Q: Here is the starting design, a nanobody against a MarR family winged helix-turn-helix transcriptional regulator from Streptococcus.

Target: MTETAISILIKRASLAFDKQANEQLVRIGLTNSQYKILKFLYRQPSLSVTQRMIEQHFDMSNPTVTGILQNLEKNDFIYRQTNPKDARSKVIGLSQKTLDMTDELLALGAAIDQELTKNLSSSDKENLKHLLQQLLGDSPC

Nanobody: QVQLQESGGGLVQAGGSLRLSCAVSGILSIYYVAYWYRQAPGKQRELVAIILGRGSTNYADSAKGRFTISRDNTKNTVYLQMDNLKPEDTAVYYCNAYFFSDEYWGQGTQVTVSS

Here is the predicted structure of the unmutated complex.
């Protein structure tokens, strides 16, 4: 019998994560890309983020980010206003709808992680986390 | 880099009070869910209190009416005010936070309640 390589198992695990993430996000009307942008906005000071910062952070094209921001704004997840430092650009803020959903948005990661690891004991989860950190070069959490 | 640093533990007489602090660095926002857990010798770690990203609170039955979880936005610090302490509250108390799939733990602070 052929054993599956570790690299293929990692890829399959990543795809399973994406599937779980998409299933949870669809219920609240978000794509994974939209969620990542909202997460970035939560991490930054209020009204300090421009579209160019998003393009640079995620290494995304202007048209791609434009489309994502337009959909987020249309669905009232973000708002935009004139940048006081440059009238030709806008700064992006989290809408009240998004802030009202803060706890739901914060909980999504834990829910996805719990589902992905539901068949692992506590010690196996800790061992897996350790091994993945070693494989990735032990980045601080 | 995110770090959670607990402080405020120590030895206290039964009936006394302590306030534990959890200083959160590396997250610019207060929009994270924070927990206090405790673990007594020989027992499983148990939840004590929760403060949600929007500030709503919840408590374990053992803590209701005696413990208060709170947050100071200007210091990005989470507190556990513990009043009317009992010997049964003796444990290592841990701060824990979730921020968008990321989980962080503090090192723990010892609380000892003497009779």
């Amino acid at each position: 019998m052929t054993e599956t390589a570790i690299s293929i198992l990692i890829k399959r695990a990543s795809l399973a994560f994406d599937k779980q993430a998409n299933e949870q996000l669809v219920r609240i009307g978000l794509t994974n890309s939209q969620y990542k942008i909202l997460k970035f906005l939560y991490r930054q000071p209020s009204l300090s983020v421009t579209q160019r910062m998003i393009e640079q952070h995620f290494d995304m094209s202007n048209p791609t980010v434009t489309g994502i921001l337009q959909n987020l704004e249309k669905n009232d997840f973000i708002y935009r206003q004139t940048n006081p430092k440059d009238a030709r650009s806008k700064v992006i803020g989290l809408s009240q709808k998004t802030l009202d959903m803060t706890d739901e948005l914060l909980a999504l990661g834990a829910a996805i992680d719990q589902e992905l690891t539901k068949n692992l004991s506590s010690s196996d989860k800790e061992n897996l986390k350790h091994l993945l950190q070693q494989l990735l070069g032990d980045s601080p959490c | 880099q995110v770090q959670l640093q607990e402080s405020g533990g120590g030895l206290v007489q039964a009936g006394g009070s302590l306030r534990l602090s959890c200083a959160v660095s590396g997250i610019l926002s207060i929009y994270y869910v924070a927990y206090w857990y405790r673990q007594a010798p020989g027992k499983q770690r148990e939840l004590v209190a929760i403060i949600l990203g929007r500030g709503s609170t919840n408590y374990a039955d053992s803590a209701k009416g005696r413990f208060t979880i709170s947050r100071d936005n200007t210091k990005n610090t989470v507190y556990l005010q513990m009043d009317n302490l009992k010997p049964e509250d003796t444990a290592v108390y841990y701060c824990n936070a979730y921020f968008f799939s990321d989980e962080y733990w503090g090192q723990g602070t010892q609380v000892t309640v003497s009779s």

How does it sit?

A: It covers a mostly helical patch. Numbering each chain sequentially, CDR3's Phe100 nestles among target Tyr35, Lys39, Tyr42, Leu105 and Leu106. CDR1 also meets target Tyr42 and Leu106, while CDR2 faces the target's acidic Asp100 and Asp103. All structures and binding outcomes here are computed, not measured.

Q: What do V33N, L52F, G53Y and F100M do in the first trial?

A: Computed binding goes down, and no reliable pose emerges. Binder Val33 and Phe100 originally touch target Leu106, so lost hydrophobic packing may contribute, though no substitution is isolated.

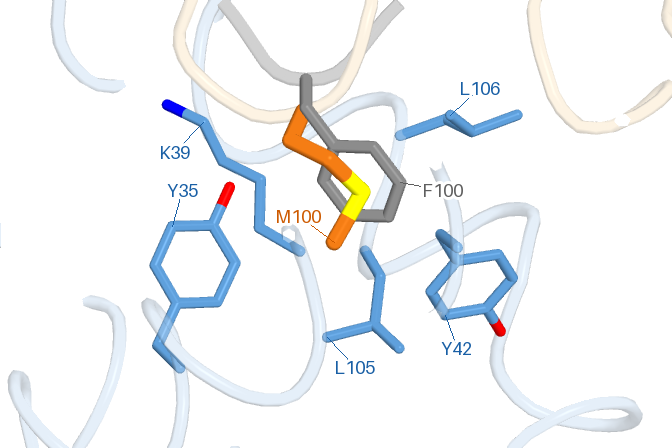
F100M near target Tyr35 and Tyr42, with the old side chain gray, the new orange and target residues blue. Only one of the repeated predictions is pictured each time, with dashes for its possible hydrogen bonds; the text goes by what most predictions agree on, which may be fewer bonds.

Q: What about V33I with G53A?

A: Predicted affinity increases greatly, making this the current lead. Binder Ile33 still touches target Leu106, now joined by binder Tyr98, and Ala53 retains the backbone hydrogen bond to target Asp103. Fuller packing or a stiffer CDR2 could be responsible.

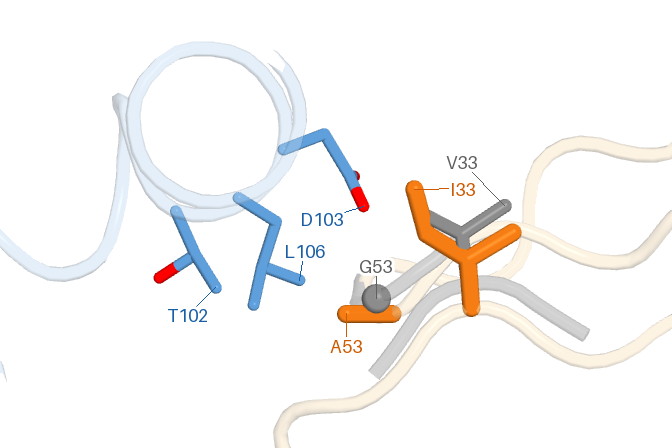
G53A and V33I beside target Asp103 and Leu106.

Q: And S29Y, Y31S, F99Y and F100I?

A: The modelled interface deteriorates sharply, leaving the pose uncertain. All four original residues contact target Tyr42, Ser29 through a hydrogen bond, so the set plausibly disrupts an aromatic cluster.

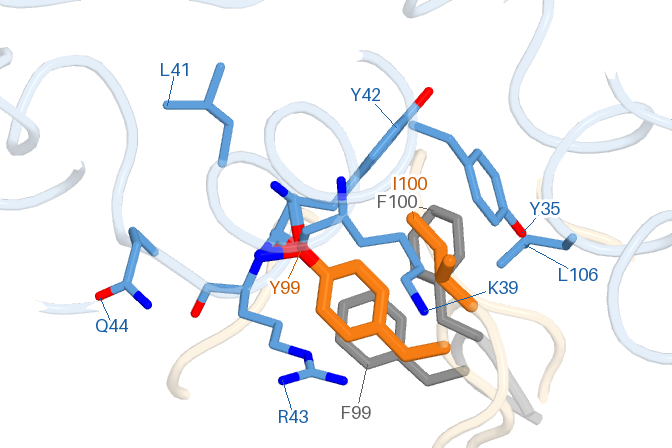
F100I and F99Y near target Tyr42 and Arg43.

Q: How do R54H and F100W fare?

A: They are predicted to be very damaging, with no dependable placement. Histidine probably forfeits Arg54's salt bridge to target Asp100, and tryptophan may overfill Phe100's site.

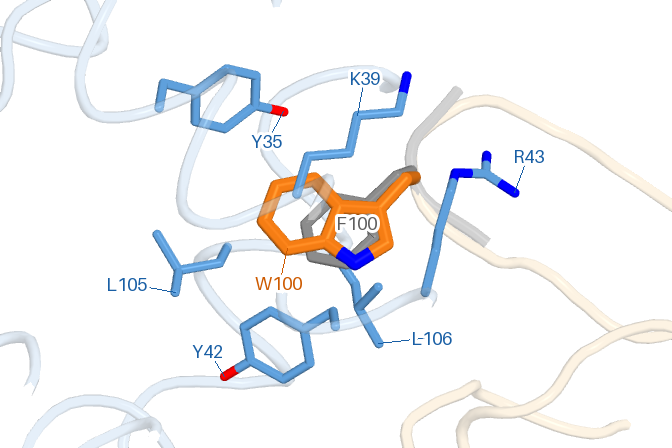
F100W among target Tyr35, Tyr42 and Leu105.

Q: What follows from L28N, I30G, Y31F and S101A?

A: The modelled interface improves, and all four join the current lead. Asn28 trades leucine's packing on target Pro45 for glancing contacts, while Phe31 keeps target Tyr42 and Leu99 but loses Thr102. Binder positions 30 and 101 hardly engage, and Ser29 loses its hydrogen bond. These contacts don't explain the gain.

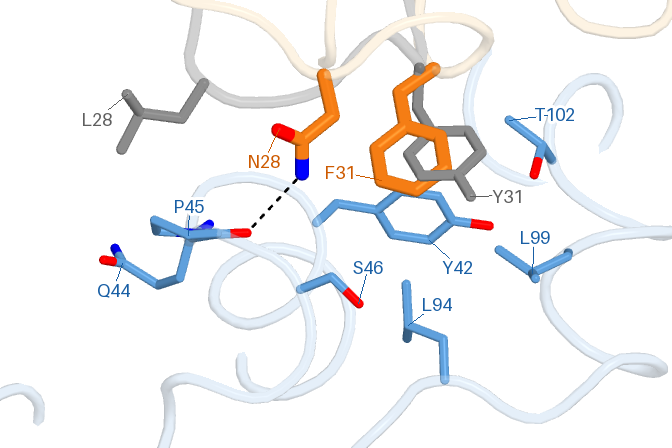
Y31F and L28N near target Tyr42, Pro45 and Leu99.

Q: What does R54Y do in CDR2?

A: Predicted affinity decreases steeply. Tyrosine hydrogen-bonds to the backbone of target Leu99 but cannot form the salt bridge with Asp100. Binder Tyr98 also loses its hold on target Leu106, and new polar contacts elsewhere apparently fail to compensate.

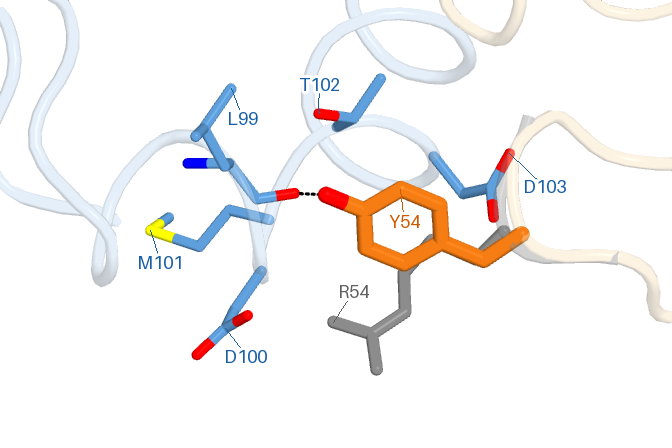
R54Y beside target Leu99, Asp100 and Asp103.

Q: And reverting with F31Y and I33V?

A: Computed binding holds about level, so the current lead stays. Tyr31 adds target Leu94 to the ring's contacts, while the shorter Val33 only grazes target Leu106. This suggests Ala53 matters more than Ile33 in their shared gain.

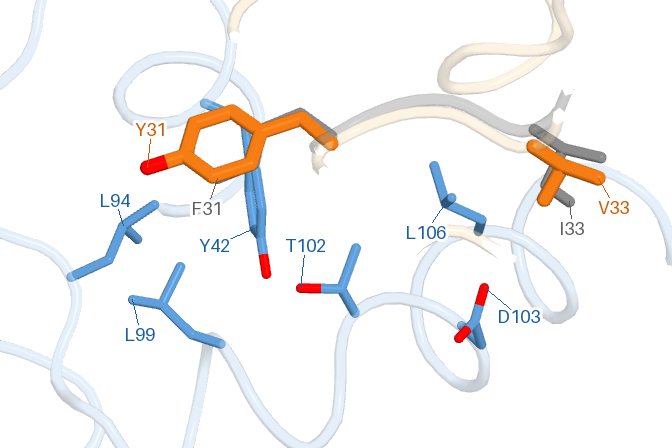
F31Y and I33V near target Tyr42, Leu94 and Leu106.

Q: What about I33M in CDR1?

A: It is predicted to weaken binding. Methionine still reaches target Leu106, but binder Tyr98 loses its packing there and its hydrogen bonds. The longer, flexible chain may disturb its surroundings.

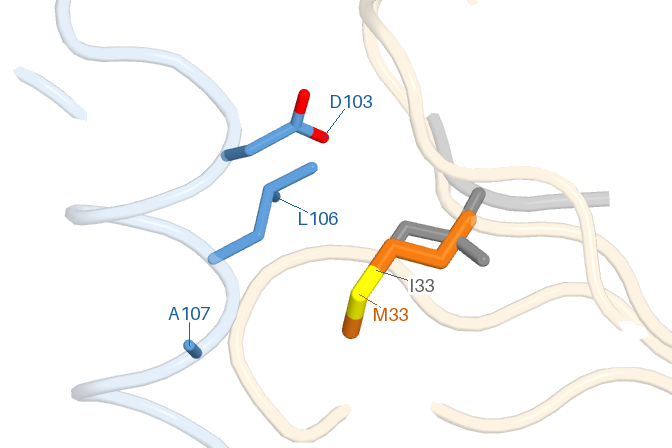
I33M beside target Asp103 and Leu106.

Q: How does Y98Q in CDR3 fare?

A: Computed binding goes up, and the substitution is carried forward. Glutamine merely brushes target Leu106 and Ala110, giving up tyrosine's packing and hydrogen bonds. The benefit may lie elsewhere: binder Asn28, Phe99 and Ala101 gain contacts with target Tyr42, Lys39 and Asp113, respectively, although binder Asp102 loses its salt bridge to target Arg43.

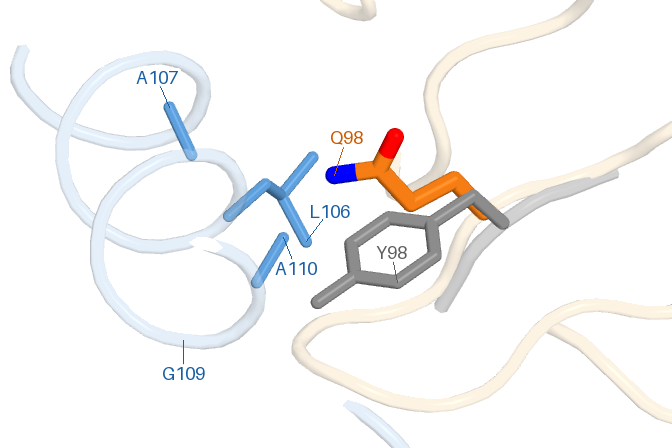
Y98Q near target Leu106 and Ala110.

Q: What happens with N28Q, L52N, A53V and F99A?

A: The modelled interface deteriorates severely, and the new contacts are uncertain. The set alters Asn28's hydrogen-bonding reach, CDR2's fit against target Asp103 and Phe99's aromatic packing at once, so the cause is unresolved.

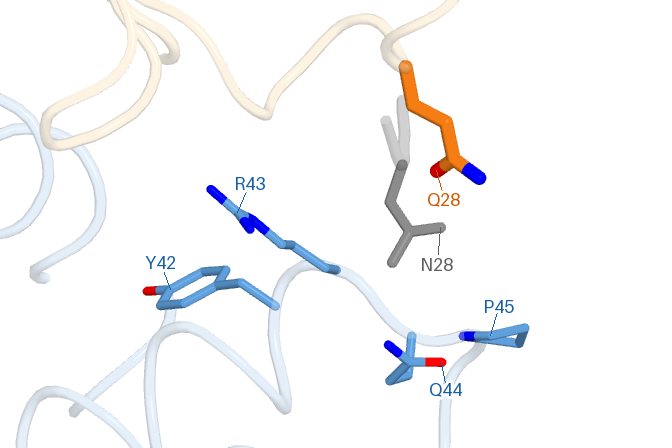
N28Q beside target Tyr42 and Gln44.

Q: And F31Y alone?

A: It is predicted to be tolerated, leaving the current lead unchanged. Either ring rests against target Tyr42 and Leu99, so the hydroxyl seems unimportant.

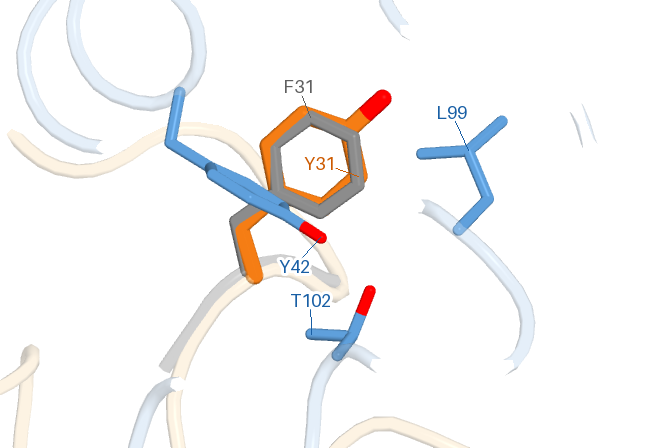
F31Y near target Tyr42 and Leu99.

Q: What about N28D with Y32A?

A: Computed binding goes far down. Asp28 loses the hydrogen bonds to the backbone of target Tyr42 and Gln44, perhaps because it lacks asparagine's donor amide. Binder position 32 only skims target Leu106 either way, but its ring might support CDR1.

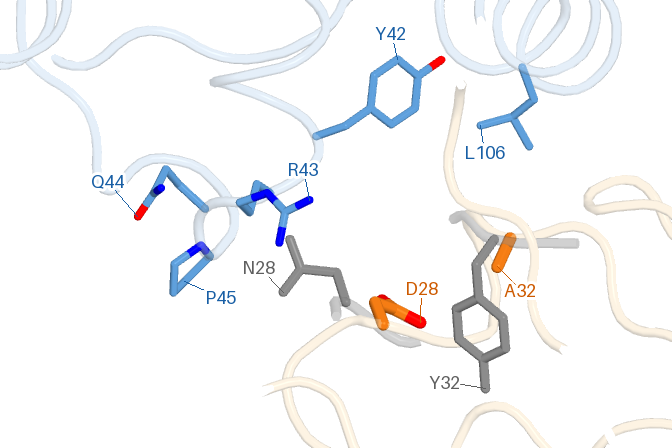
N28D and Y32A with target Tyr42, Gln44 and Leu106.

Q: What does R54N do?

A: Predicted affinity is essentially unchanged, and Arg54 stays. Asparagine loses the salt bridge to target Asp100 but keeps the backbone hydrogen bond to target Asp103 and adds a side-chain one. Binder Ala53 also gains packing on target Thr102. Positive charge therefore appears replaceable.

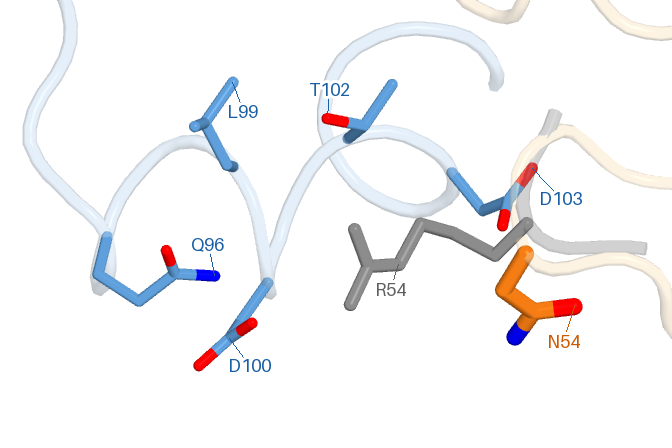
R54N beside target Asp100 and Asp103.

Q: And N28E, L52Y, F99E and Y104D?

A: Together they are predicted to weaken binding greatly. Glu99 forms a salt bridge with target Arg43 but sacrifices packing on Lys39 and Tyr42. Binder Glu28 loses asparagine's hydrogen bonds, and Asp102 its salt bridge to target Lys39. Tyr52 still meets target Asp103, while binder Asp104 makes no lasting contact. One new charge pair seemingly cannot offset the losses.

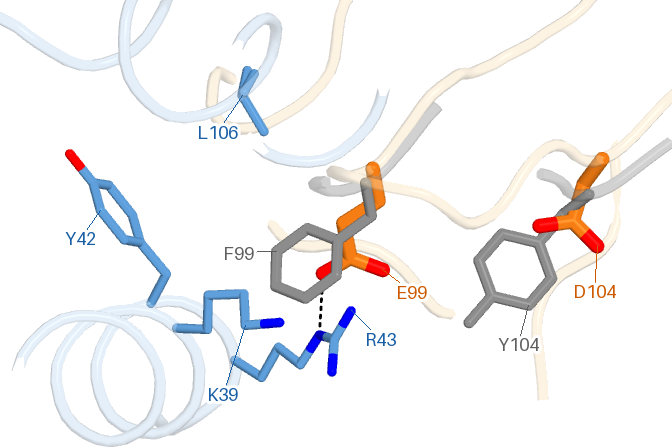
F99E and Y104D near target Lys39, Tyr42 and Arg43.

Q: How does A53L fare?

A: It is predicted to be highly damaging, and no convincing pose remains. Ala53's backbone bonds to target Asp103, probably leaving too little room for leucine.

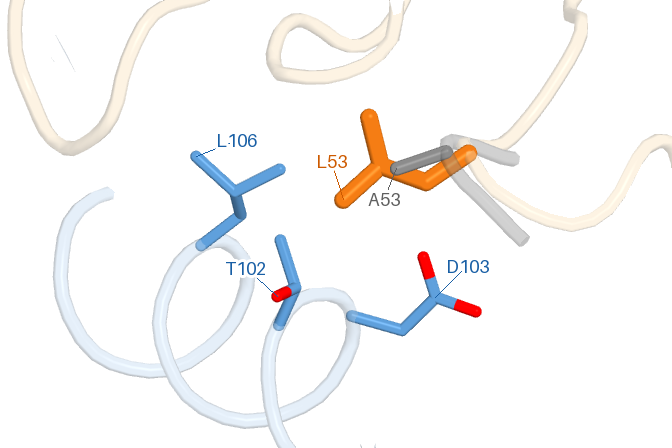
A53L beside target Thr102 and Asp103.

Q: What about R54Y with binder Gln98 present?

A: Predicted affinity decreases. Tyrosine replaces the salt bridge with hydrogen bonds to target Leu99 and Asp100. Since neutral asparagine is tolerated, the ring's bulk is a likelier problem than lost charge alone.

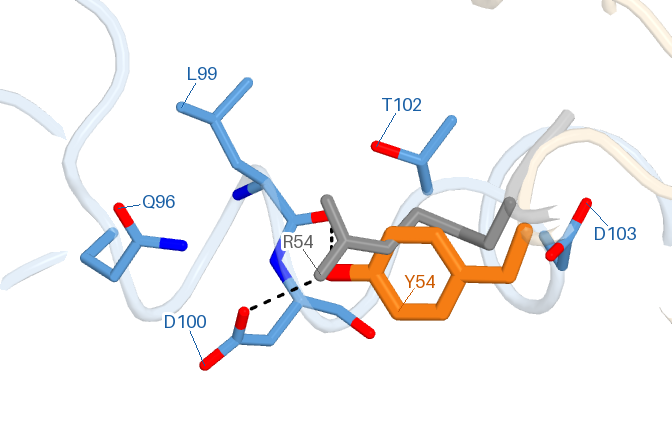
R54Y near target Leu99, Asp100 and Asp103.

Q: And Y32R with F100R?

A: Computed binding goes down sharply, without a trustworthy pose. Arginine would bring charge into Phe100's largely hydrophobic site, beside target Lys39, though replacing the binder's lightly engaged Tyr32 may also contribute.

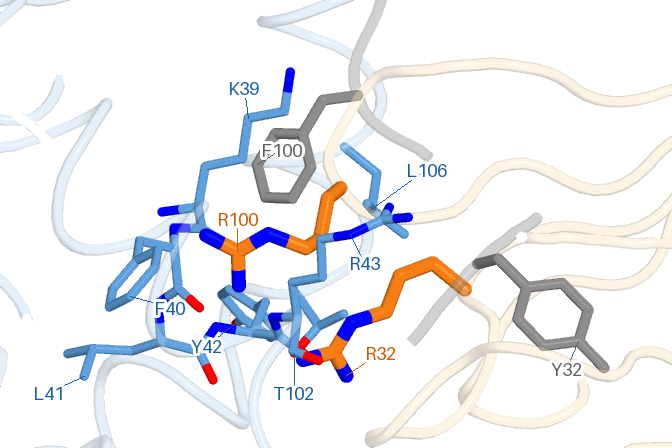
F100R and Y32R, laid onto the earlier design's pose, near target Lys39, Tyr42 and Leu106.

Q: Which design is best overall?

A: The one carrying L28N, I30G, Y31F, V33I, G53A, Y98Q and S101A. Its interface is confidently modelled, and its predicted binding is far better than the start's.

Sequence: QVQLQESGGGLVQAGGSLRLSCAVSGINSGFYIAYWYRQAPGKQRELVAIILARGSTNYADSAKGRFTISRDNTKNTVYLQMDNLKPEDTAVYYCNAQFFADEYWGQGTQVTVSS

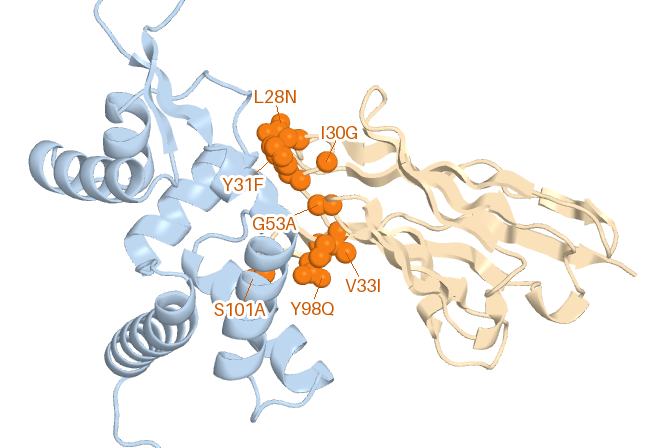
The final complex, target pale blue and binder pale orange, with side chains differing from the start as orange spheres.

Q: What does this target want from a binder?

A: The predictions favor aromatic rings around target Tyr42: phenylalanine at binder positions 99 and 100, and phenylalanine or tyrosine at 31. Every trial replacing Phe99 or Phe100 fares worse, though always alongside other substitutions.

Around that core, they favor binder Asn28 bonding to the target backbone, isoleucine or valine at 33 near target Leu106, and glutamine over tyrosine at 98, with binder Asp102 pairing with target Lys39. Against target Asp103, they favor retaining Leu52, with a small alanine at 53 and arginine or asparagine at 54.

They argue against leucine at 53, tyrosine at 54, methionine at 33 and, less certainly, acids at 28 or charges in the aromatic core.